A protein surface crowded with charged side chains poses a problem of exchange: each polar group that a binder covers gives up its contact with water and needs something in return. The site considered here, on the beta subunit of archaeal translation initiation factor 2, mixes acidic, basic and nonpolar residues across helices, strands and loops. The binder is a nanobody, numbered sequentially along its chain rather than by an antibody scheme. All structures and outcomes are computed predictions, untested by experiment.

Target sequence: MANYEDLLNSAYEKVKQIDTSGERFEIPKIQGHFEGRKTILTNFFQVASHIRRDPEHFQKFILKELAASGQREGERLVLNIKVPSAKINPKIEQYVKEFVLCKECGKPDTELVKDERLTFINCLACGAKHSVRSKI

Starting nanobody, the initial lead: EVQLVESGGGLVQAGESLRLSCAASGSISGINQMGWYRQPPGKQREGVAAIYIDGQTIYAESVKGRFAISKANAKNTVYLQMNSLRPEDTAVYYCKVIKHLERYWGQGTQVTVSS

Backbone model:
Amino acid sequence: MANYEDLLNSAYEKVKQIDTSGERFEIPKIQGHFEGRKTILTNFFQVASHIRRDPEHFQKFILKELAASGQREGERLVLNIKVPSAKINPKIEQYVKEFVLCKECGKPDTELVKDERLTFINCLACGAKHSVRSKI
Amino acid sequence: EVQLVESGGGLVQAGESLRLSCAASGSISGINQMGWYRQPPGKQREGVAAIYIDGQTIYAESVKGRFAISKANAKNTVYLQMNSLRPEDTAVYYCKVIKHLERYWGQGTQVTVSS
Repeated sequence: MANYEDLLNSAYEKVKQIDTSGERFEIPKIQGHFEGRKTILTNFFQVASHIRRDPEHFQKFILKELAASGQREGERLVLNIKVPSAKINPKIEQYVKEFVLCKECGKPDTELVKDERLTFINCLACGAKHSVRSKI
Repeated sequence: EVQLVESGGGLVQAGESLRLSCAASGSISGINQMGWYRQPPGKQREGVAAIYIDGQTIYAESVKGRFAISKANAKNTVYLQMNSLRPEDTAVYYCKVIKHLERYWGQGTQVTVSS
């Protein structure tokens, strides 16, 4: 059972760490609502920035996984189907596991780069380099 | 294409500081990450620090607390402040940017730290 000092230290750690490393990594939950037969994702591109990836690559993956078409409208992504956030968030987690996290150490301190016909995750924390699929 | 111009390398003694800079020019739209790699003598190129488009920074464990990466967005320039330098920090330092999924390198600048 956590006491007051443990709760303070946990909150302090959450606030302190954002600007010194990638160790405080959280996947934001997608936010959205329905408009008619469409889904409006209001923070999709903020999620792309937080998970450290090219928004076009991320969008292509998510649309394919949902079997949906959609388009960017300003800061929002508009899907041409009704999809609750509960079905989208697992797809975002899948993207992060596949394209963001280091396969060796699990840290998100990575870059995603294409080199000729291959695509790689390079990890700055442990130095590992792993190929991932190029086609999305 | 992206072109990268590095400066600030040199010879220093252990414990001293250097500041590297790298200016990006050309077709810079779509850059989502800038950073620094280094190649120590006889070793492979290794990552040092990176800064993402939203300002998040990452560092190799060997440089945490000593090096700081920062970015001047108006100038498309990334900096590496290297404090408390050690002989093992001796390397050719390369600026790197990632535009979409493509990686671009600078020419490299030598940093030599003597004991």

The first variant, p.Leu101Gly, alters a CDR3 leucine that rests against the target's Asp54, His57 and Leu112 and forms a backbone-to-backbone hydrogen bond with its Lys114. Given this mutation, the binder is predicted to bind far worse. No reliable pose emerges. Glycine removes the nonpolar side chain and loosens the backbone, so both the packing and the hydrogen bond may suffer.

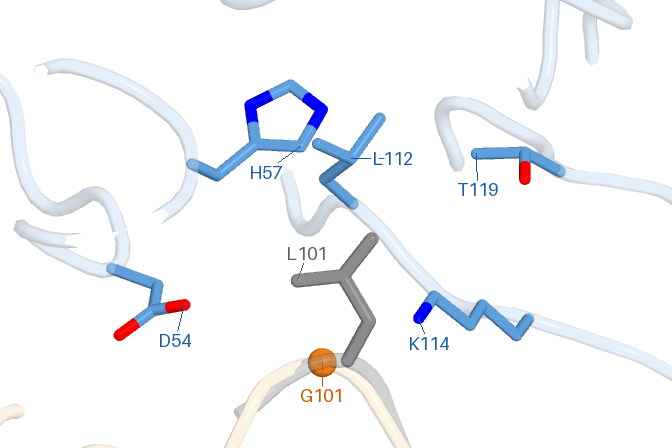
The p.Leu101Gly site with target Asp54, His57, Leu112 and Lys114, showing the old side chain in gray, the new in orange and target residues in blue. The close-ups each come from a single predicted structure, whose polar contacts are dashed; the text goes by what most predictions agree on, which may be fewer bonds.

Next door, p.His100Lys replaces a histidine that touches and hydrogen-bonds to target Asp54. Predicted binding holds steady, and the lead is unchanged. Lysine still lies against Asp54 but swaps the hydrogen bond for a salt bridge with target Glu56, apparently an even trade.

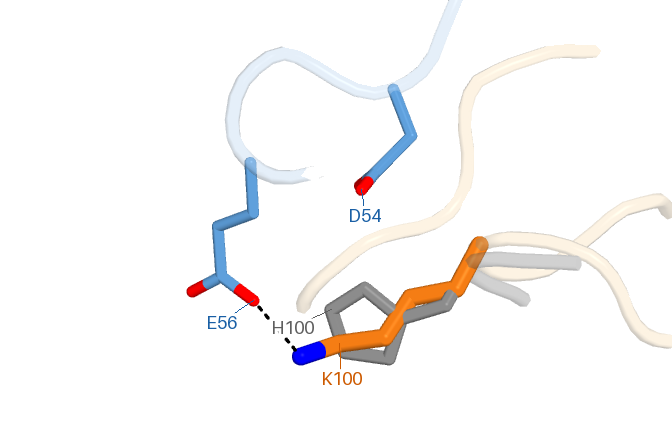
The p.His100Lys site with target Asp54 and Glu56.

The mutation p.Ile98Thr changes a CDR3 residue lying across target Glu111 and Val113. It is predicted to be strongly detrimental relative to the current lead. Threonine only grazes Glu111, and the binder's Gln33 loses its hydrogen bond to that glutamate. The smaller, more polar side chain probably covers this strand too poorly.

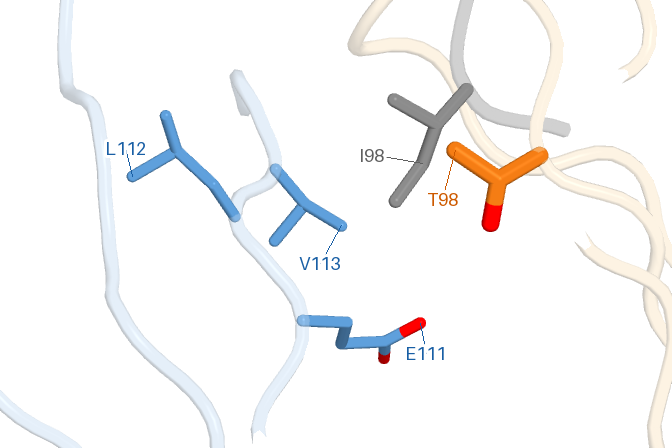
The p.Ile98Thr site with target Glu111, Leu112 and Val113.

One variant pairs p.Asn32Leu in CDR1 with p.Glu102Ile in CDR3. The asparagine scarcely reaches target Asp54, and the glutamate has no steady partner. This binder is predicted to outbind the current lead and takes its place. Leu32 settles against target Arg53, while Ile102 brushes Lys114. The binder's Gln56 gains packing with target Arg52, and its Asp54 loses contact with target Ser49. Leucine may suit the hydrocarbon stem of arginine, but the two mutations cannot be credited separately.

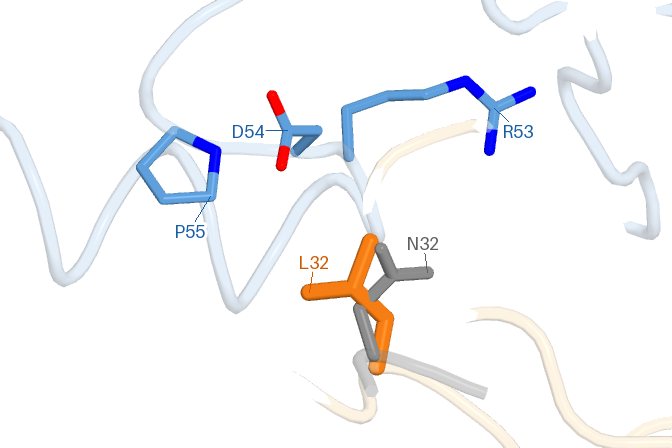
The p.Asn32Leu site with target Arg53, Asp54 and Pro55.

In CDR2, p.Gln56Glu puts a charge on a residue that hydrogen-bonds to the target's His50 backbone and to Arg52, which it also leans on. Against the target, this variant is expected to perform worse than the current lead. Glutamate makes a salt bridge with Arg52, but loses the backbone bond and sits near the like charge of target Glu23. A carboxylate cannot donate a hydrogen bond as an amide does, and the new ion pair seems insufficient compensation.

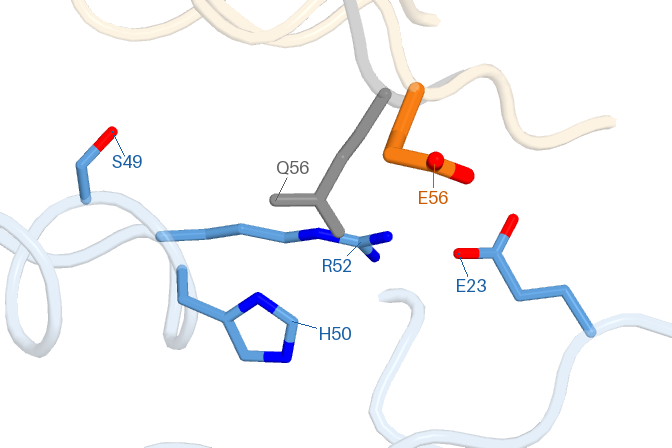
The p.Gln56Glu site with target Glu23, Ser49, His50 and Arg52.

The mutation p.Arg103Met replaces a CDR3 arginine that forms a salt bridge with target Glu111 and contacts Val113. With it, the binder is predicted to bind better, and the variant becomes the lead. Methionine keeps only the Val113 contact. The binder's Ile58 gains packing against target Arg52, although its Tyr37 no longer presses on Glu111 and its His100 loses the bond to target Asp54. These contacts do not clearly explain the gain. Perhaps, with binder Lys96 already paired to Glu111, a nonpolar neighbor for Val113 is worth more than a second cation.

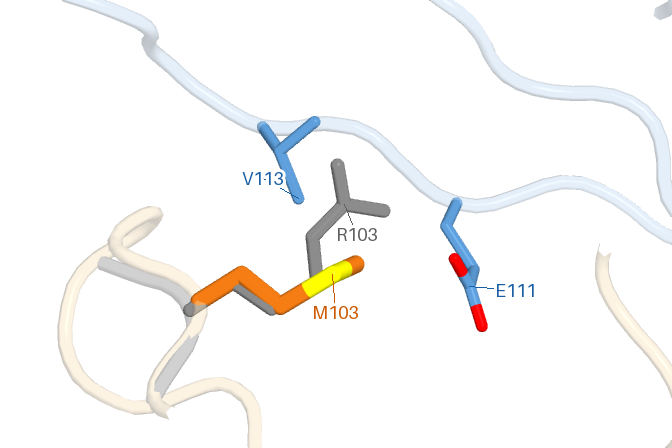
The p.Arg103Met site with target Glu111 and Val113, the old binder laid onto the new pose.

On this new background p.Gln56Glu is tried again, with the glutamine now bonded to the target's Ser49 and His50 backbone and to Arg52, and nestled against the latter two residues. Modelled binding drops steeply. Glutamate makes only glancing contact with Arg52, and the binder's Ile58 loses that arginine too. The larger penalty may reflect the fuller network that the amide supports here.

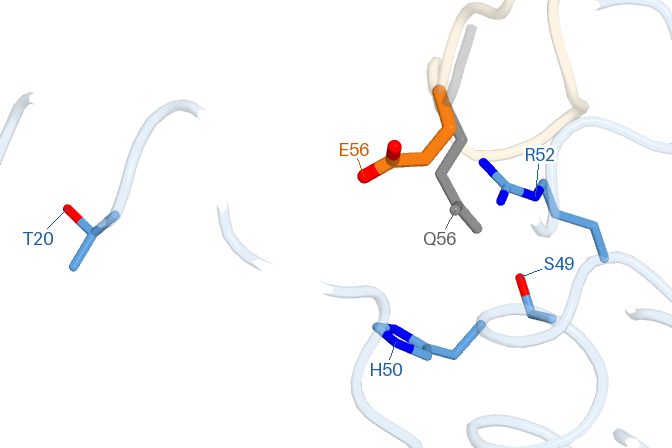
The p.Gln56Glu site in the Met103 background, with target Thr20, Ser49, His50 and Arg52.

The mutation p.Gln33Asn shortens a CDR1 side chain that hydrogen-bonds to target Glu111. It is computed to be beneficial relative to the current lead and is carried forward. Asparagine preserves the bond. The binder's framework Tyr37 gains a hydrogen bond to target Asn122, while its Tyr52 loses one to the Thr110 backbone. The shorter amide may let the surfaces seat more favorably.

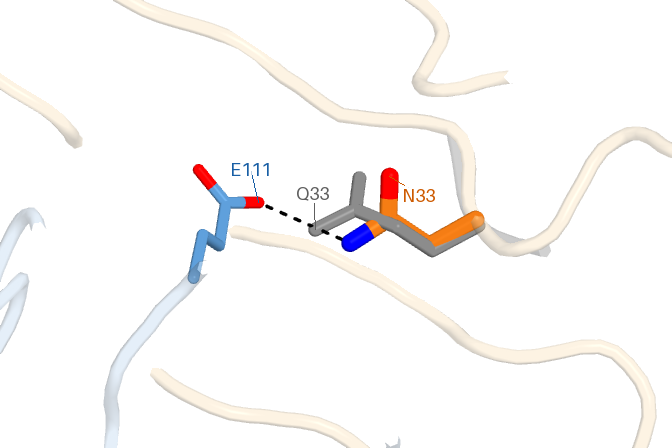
The p.Gln33Asn site with target Glu111.

With p.Ala50Ser, a hydroxyl is added to a CDR2 residue that lies just within reach of target Glu111 and Leu124. This binder is predicted to match the current lead, which stays in place. Serine hydrogen-bonds to Glu111, but the binder's Asn33 ceases to, so one donor seems merely to replace another.

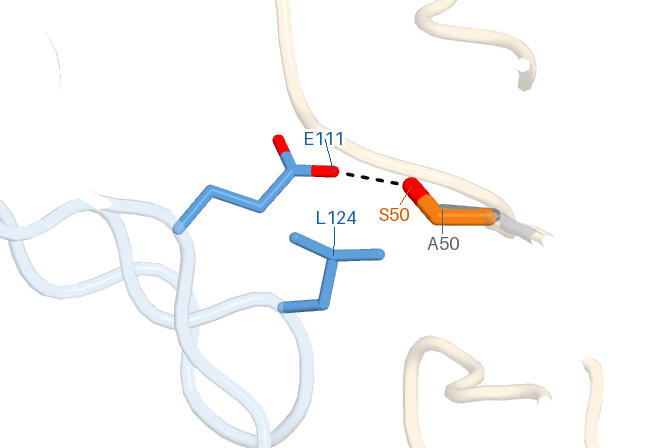
The p.Ala50Ser site with target Glu111 and Leu124, the old binder laid onto the new pose.

Another variant combines p.Leu32Lys and p.Gln56Asp, replacing the leucine against target Arg53 and the glutamine bonded to Ser49, His50 and Arg52. It is expected to perform far worse than the current lead. No dependable pose is found. Lysine could be repelled by Arg53, and aspartate lacks the amide donor, but either or both may be responsible.

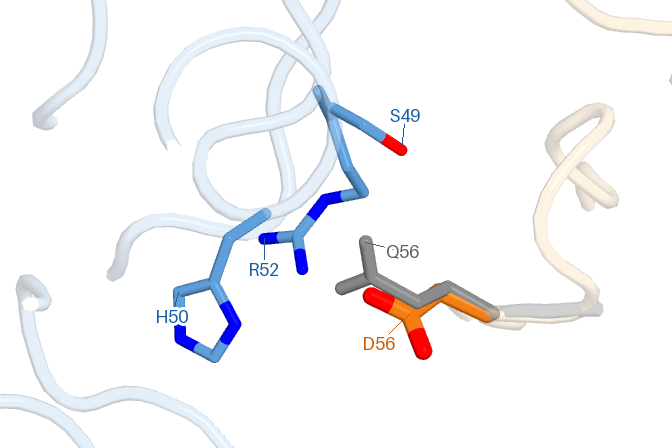
The p.Gln56Asp site with target Ser49, His50 and Arg52, the variant laid onto the earlier design's pose.

The pair p.Asn33Tyr and p.Ile58Tyr replaces the asparagine bonded to target Glu111 and a CDR2 isoleucine touching Arg52, Asp109 and Leu124. Given both, the binder is expected to bind much more weakly. Tyr33 bonds to and rests on Glu111, while Tyr58 leaves Arg52, contacts Asp109, Leu124 and Ala125, and bonds to the Leu124 backbone. The pose shifts, however. Binder Tyr37 loses its bond to Asn122, and framework Glu61 loses a salt bridge with target Lys107 and a backbone bond with Ala125. Together, the rings probably demand too much room.

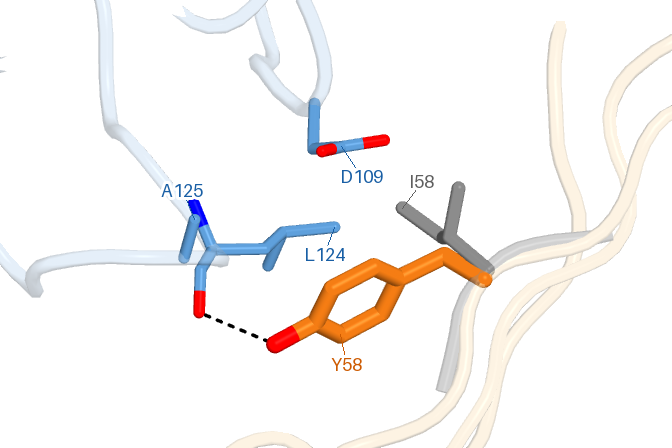
The p.Ile58Tyr site with target Asp109, Leu124 and Ala125, the old binder laid onto the new pose.

The mutation p.Ala50Asn returns to the alanine at the edge of target Glu111 and Leu124. Predicted binding falls sharply. Like serine, asparagine takes over the Glu111 bond from binder Asn33, but the bonds from binder Tyr37 to Asn122 and from Glu61 to the Ala125 backbone also disappear. The position seems to have room for a hydroxyl but not an amide.

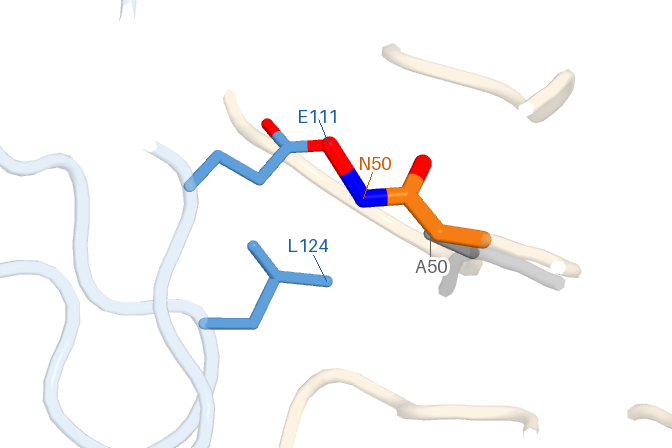
The p.Ala50Asn site with target Glu111 and Leu124.

Together, p.Gln56Arg and p.Ile58Met alter two binder residues that touch target Arg52, the first also bonding to it and to the Ser49 and His50 backbone, the second reaching Asp109 and Leu124. The combination is predicted to be detrimental relative to the current lead. Methionine retains isoleucine's contacts and arginine retains the backbone bonds, but its positive charge now sits beside Arg52. A hydrogen bond from binder Asp54 to target Ser49 is also lost. Repulsion is a plausible cause, though methionine may contribute.

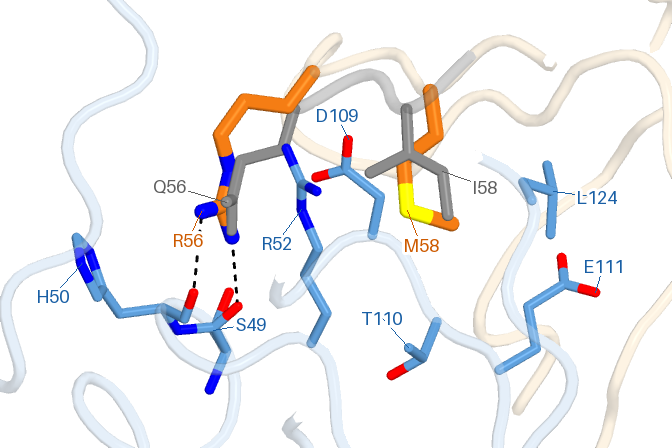
The p.Gln56Arg and p.Ile58Met sites with target Ser49, His50, Arg52, Asp109 and Leu124.

The mutation p.Leu32Tyr places a ring where leucine meets target Arg53. This binder is predicted to underperform the current lead. Tyrosine touches both Arg53 and target Asp54, and binder Tyr52 and Ile58 pick up contacts with Thr110. Yet binder Leu101 loses its contact with target Asp54, and the bonds from Tyr37 to Asn122 and from Glu61 to Ala125 break. The added bulk may unseat distant parts of the interface.

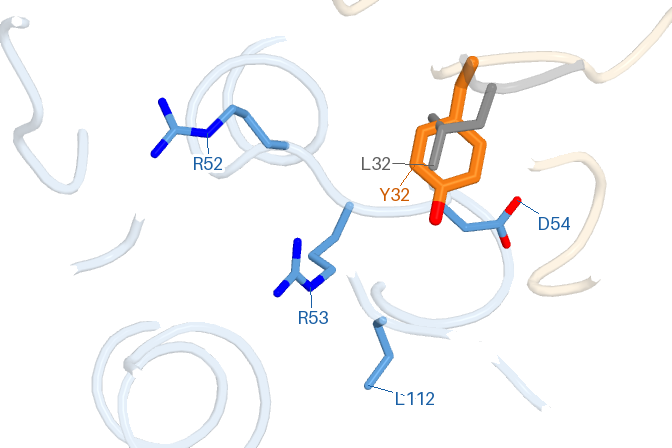
The p.Leu32Tyr site with target Arg52, Arg53, Asp54 and Leu112.

The mutation p.Gln56Tyr exchanges the amide linking the target's Ser49, His50 and Arg52 for a phenol. Against the target, the variant is expected to perform worse than the current lead. Tyrosine lies against Arg52 but makes none of glutamine's hydrogen bonds. Binder Asp54 trades its Ser49 bond for a salt bridge with Arg52, while the Tyr37 bond to Asn122 and the Ile58 contact with Arg52 vanish. Packing apparently cannot replace the amide's network.

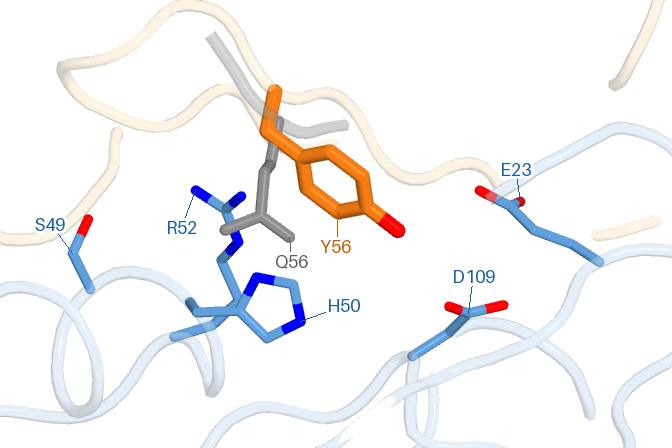
The p.Gln56Tyr site with target Glu23, Ser49, His50, Arg52 and Asp109.

The best design overall carries p.Asn32Leu, p.Gln33Asn, p.Glu102Ile and p.Arg103Met. It is predicted to bind far better than the starting nanobody, and its interface is modelled with confidence.

Final sequence: EVQLVESGGGLVQAGESLRLSCAASGSISGILNMGWYRQPPGKQREGVAAIYIDGQTIYAESVKGRFAISKANAKNTVYLQMNSLRPEDTAVYYCKVIKHLIMYWGQGTQVTVSS

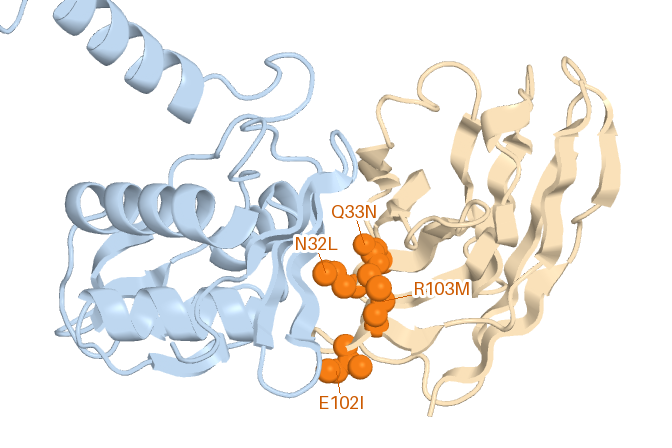
The final complex, target in pale blue and binder in pale orange, with side chains that differ from the start as orange spheres.

For this target, the predictions favor nonpolar side chains at binder positions 98, 101 and 103, with isoleucine and methionine covering target Val113 and leucine reaching His57 and Leu112. Target Glu111 is met by the binder's Lys96, Tyr37 and a short amide at 33. Position 56 prefers glutamine, which can donate to the target's Ser49 and His50 backbone while accepting from Arg52. Leucine at 32 fits against target Arg53, and isoleucine at 58 spans Arg52, Asp109 and Leu124. In the framework, Glu61 and Lys64 pair with target Lys107 and Asp109. Position 100 accepts histidine or lysine, and position 50 alanine or serine.

The predictions disfavor shrinking 98 or 101, placing a charge or ring at 56, and adding bulk at 32, at 50, or at 33 and 58 together. A new hydrogen bond or salt bridge offers little here when it displaces contacts that the binder already makes.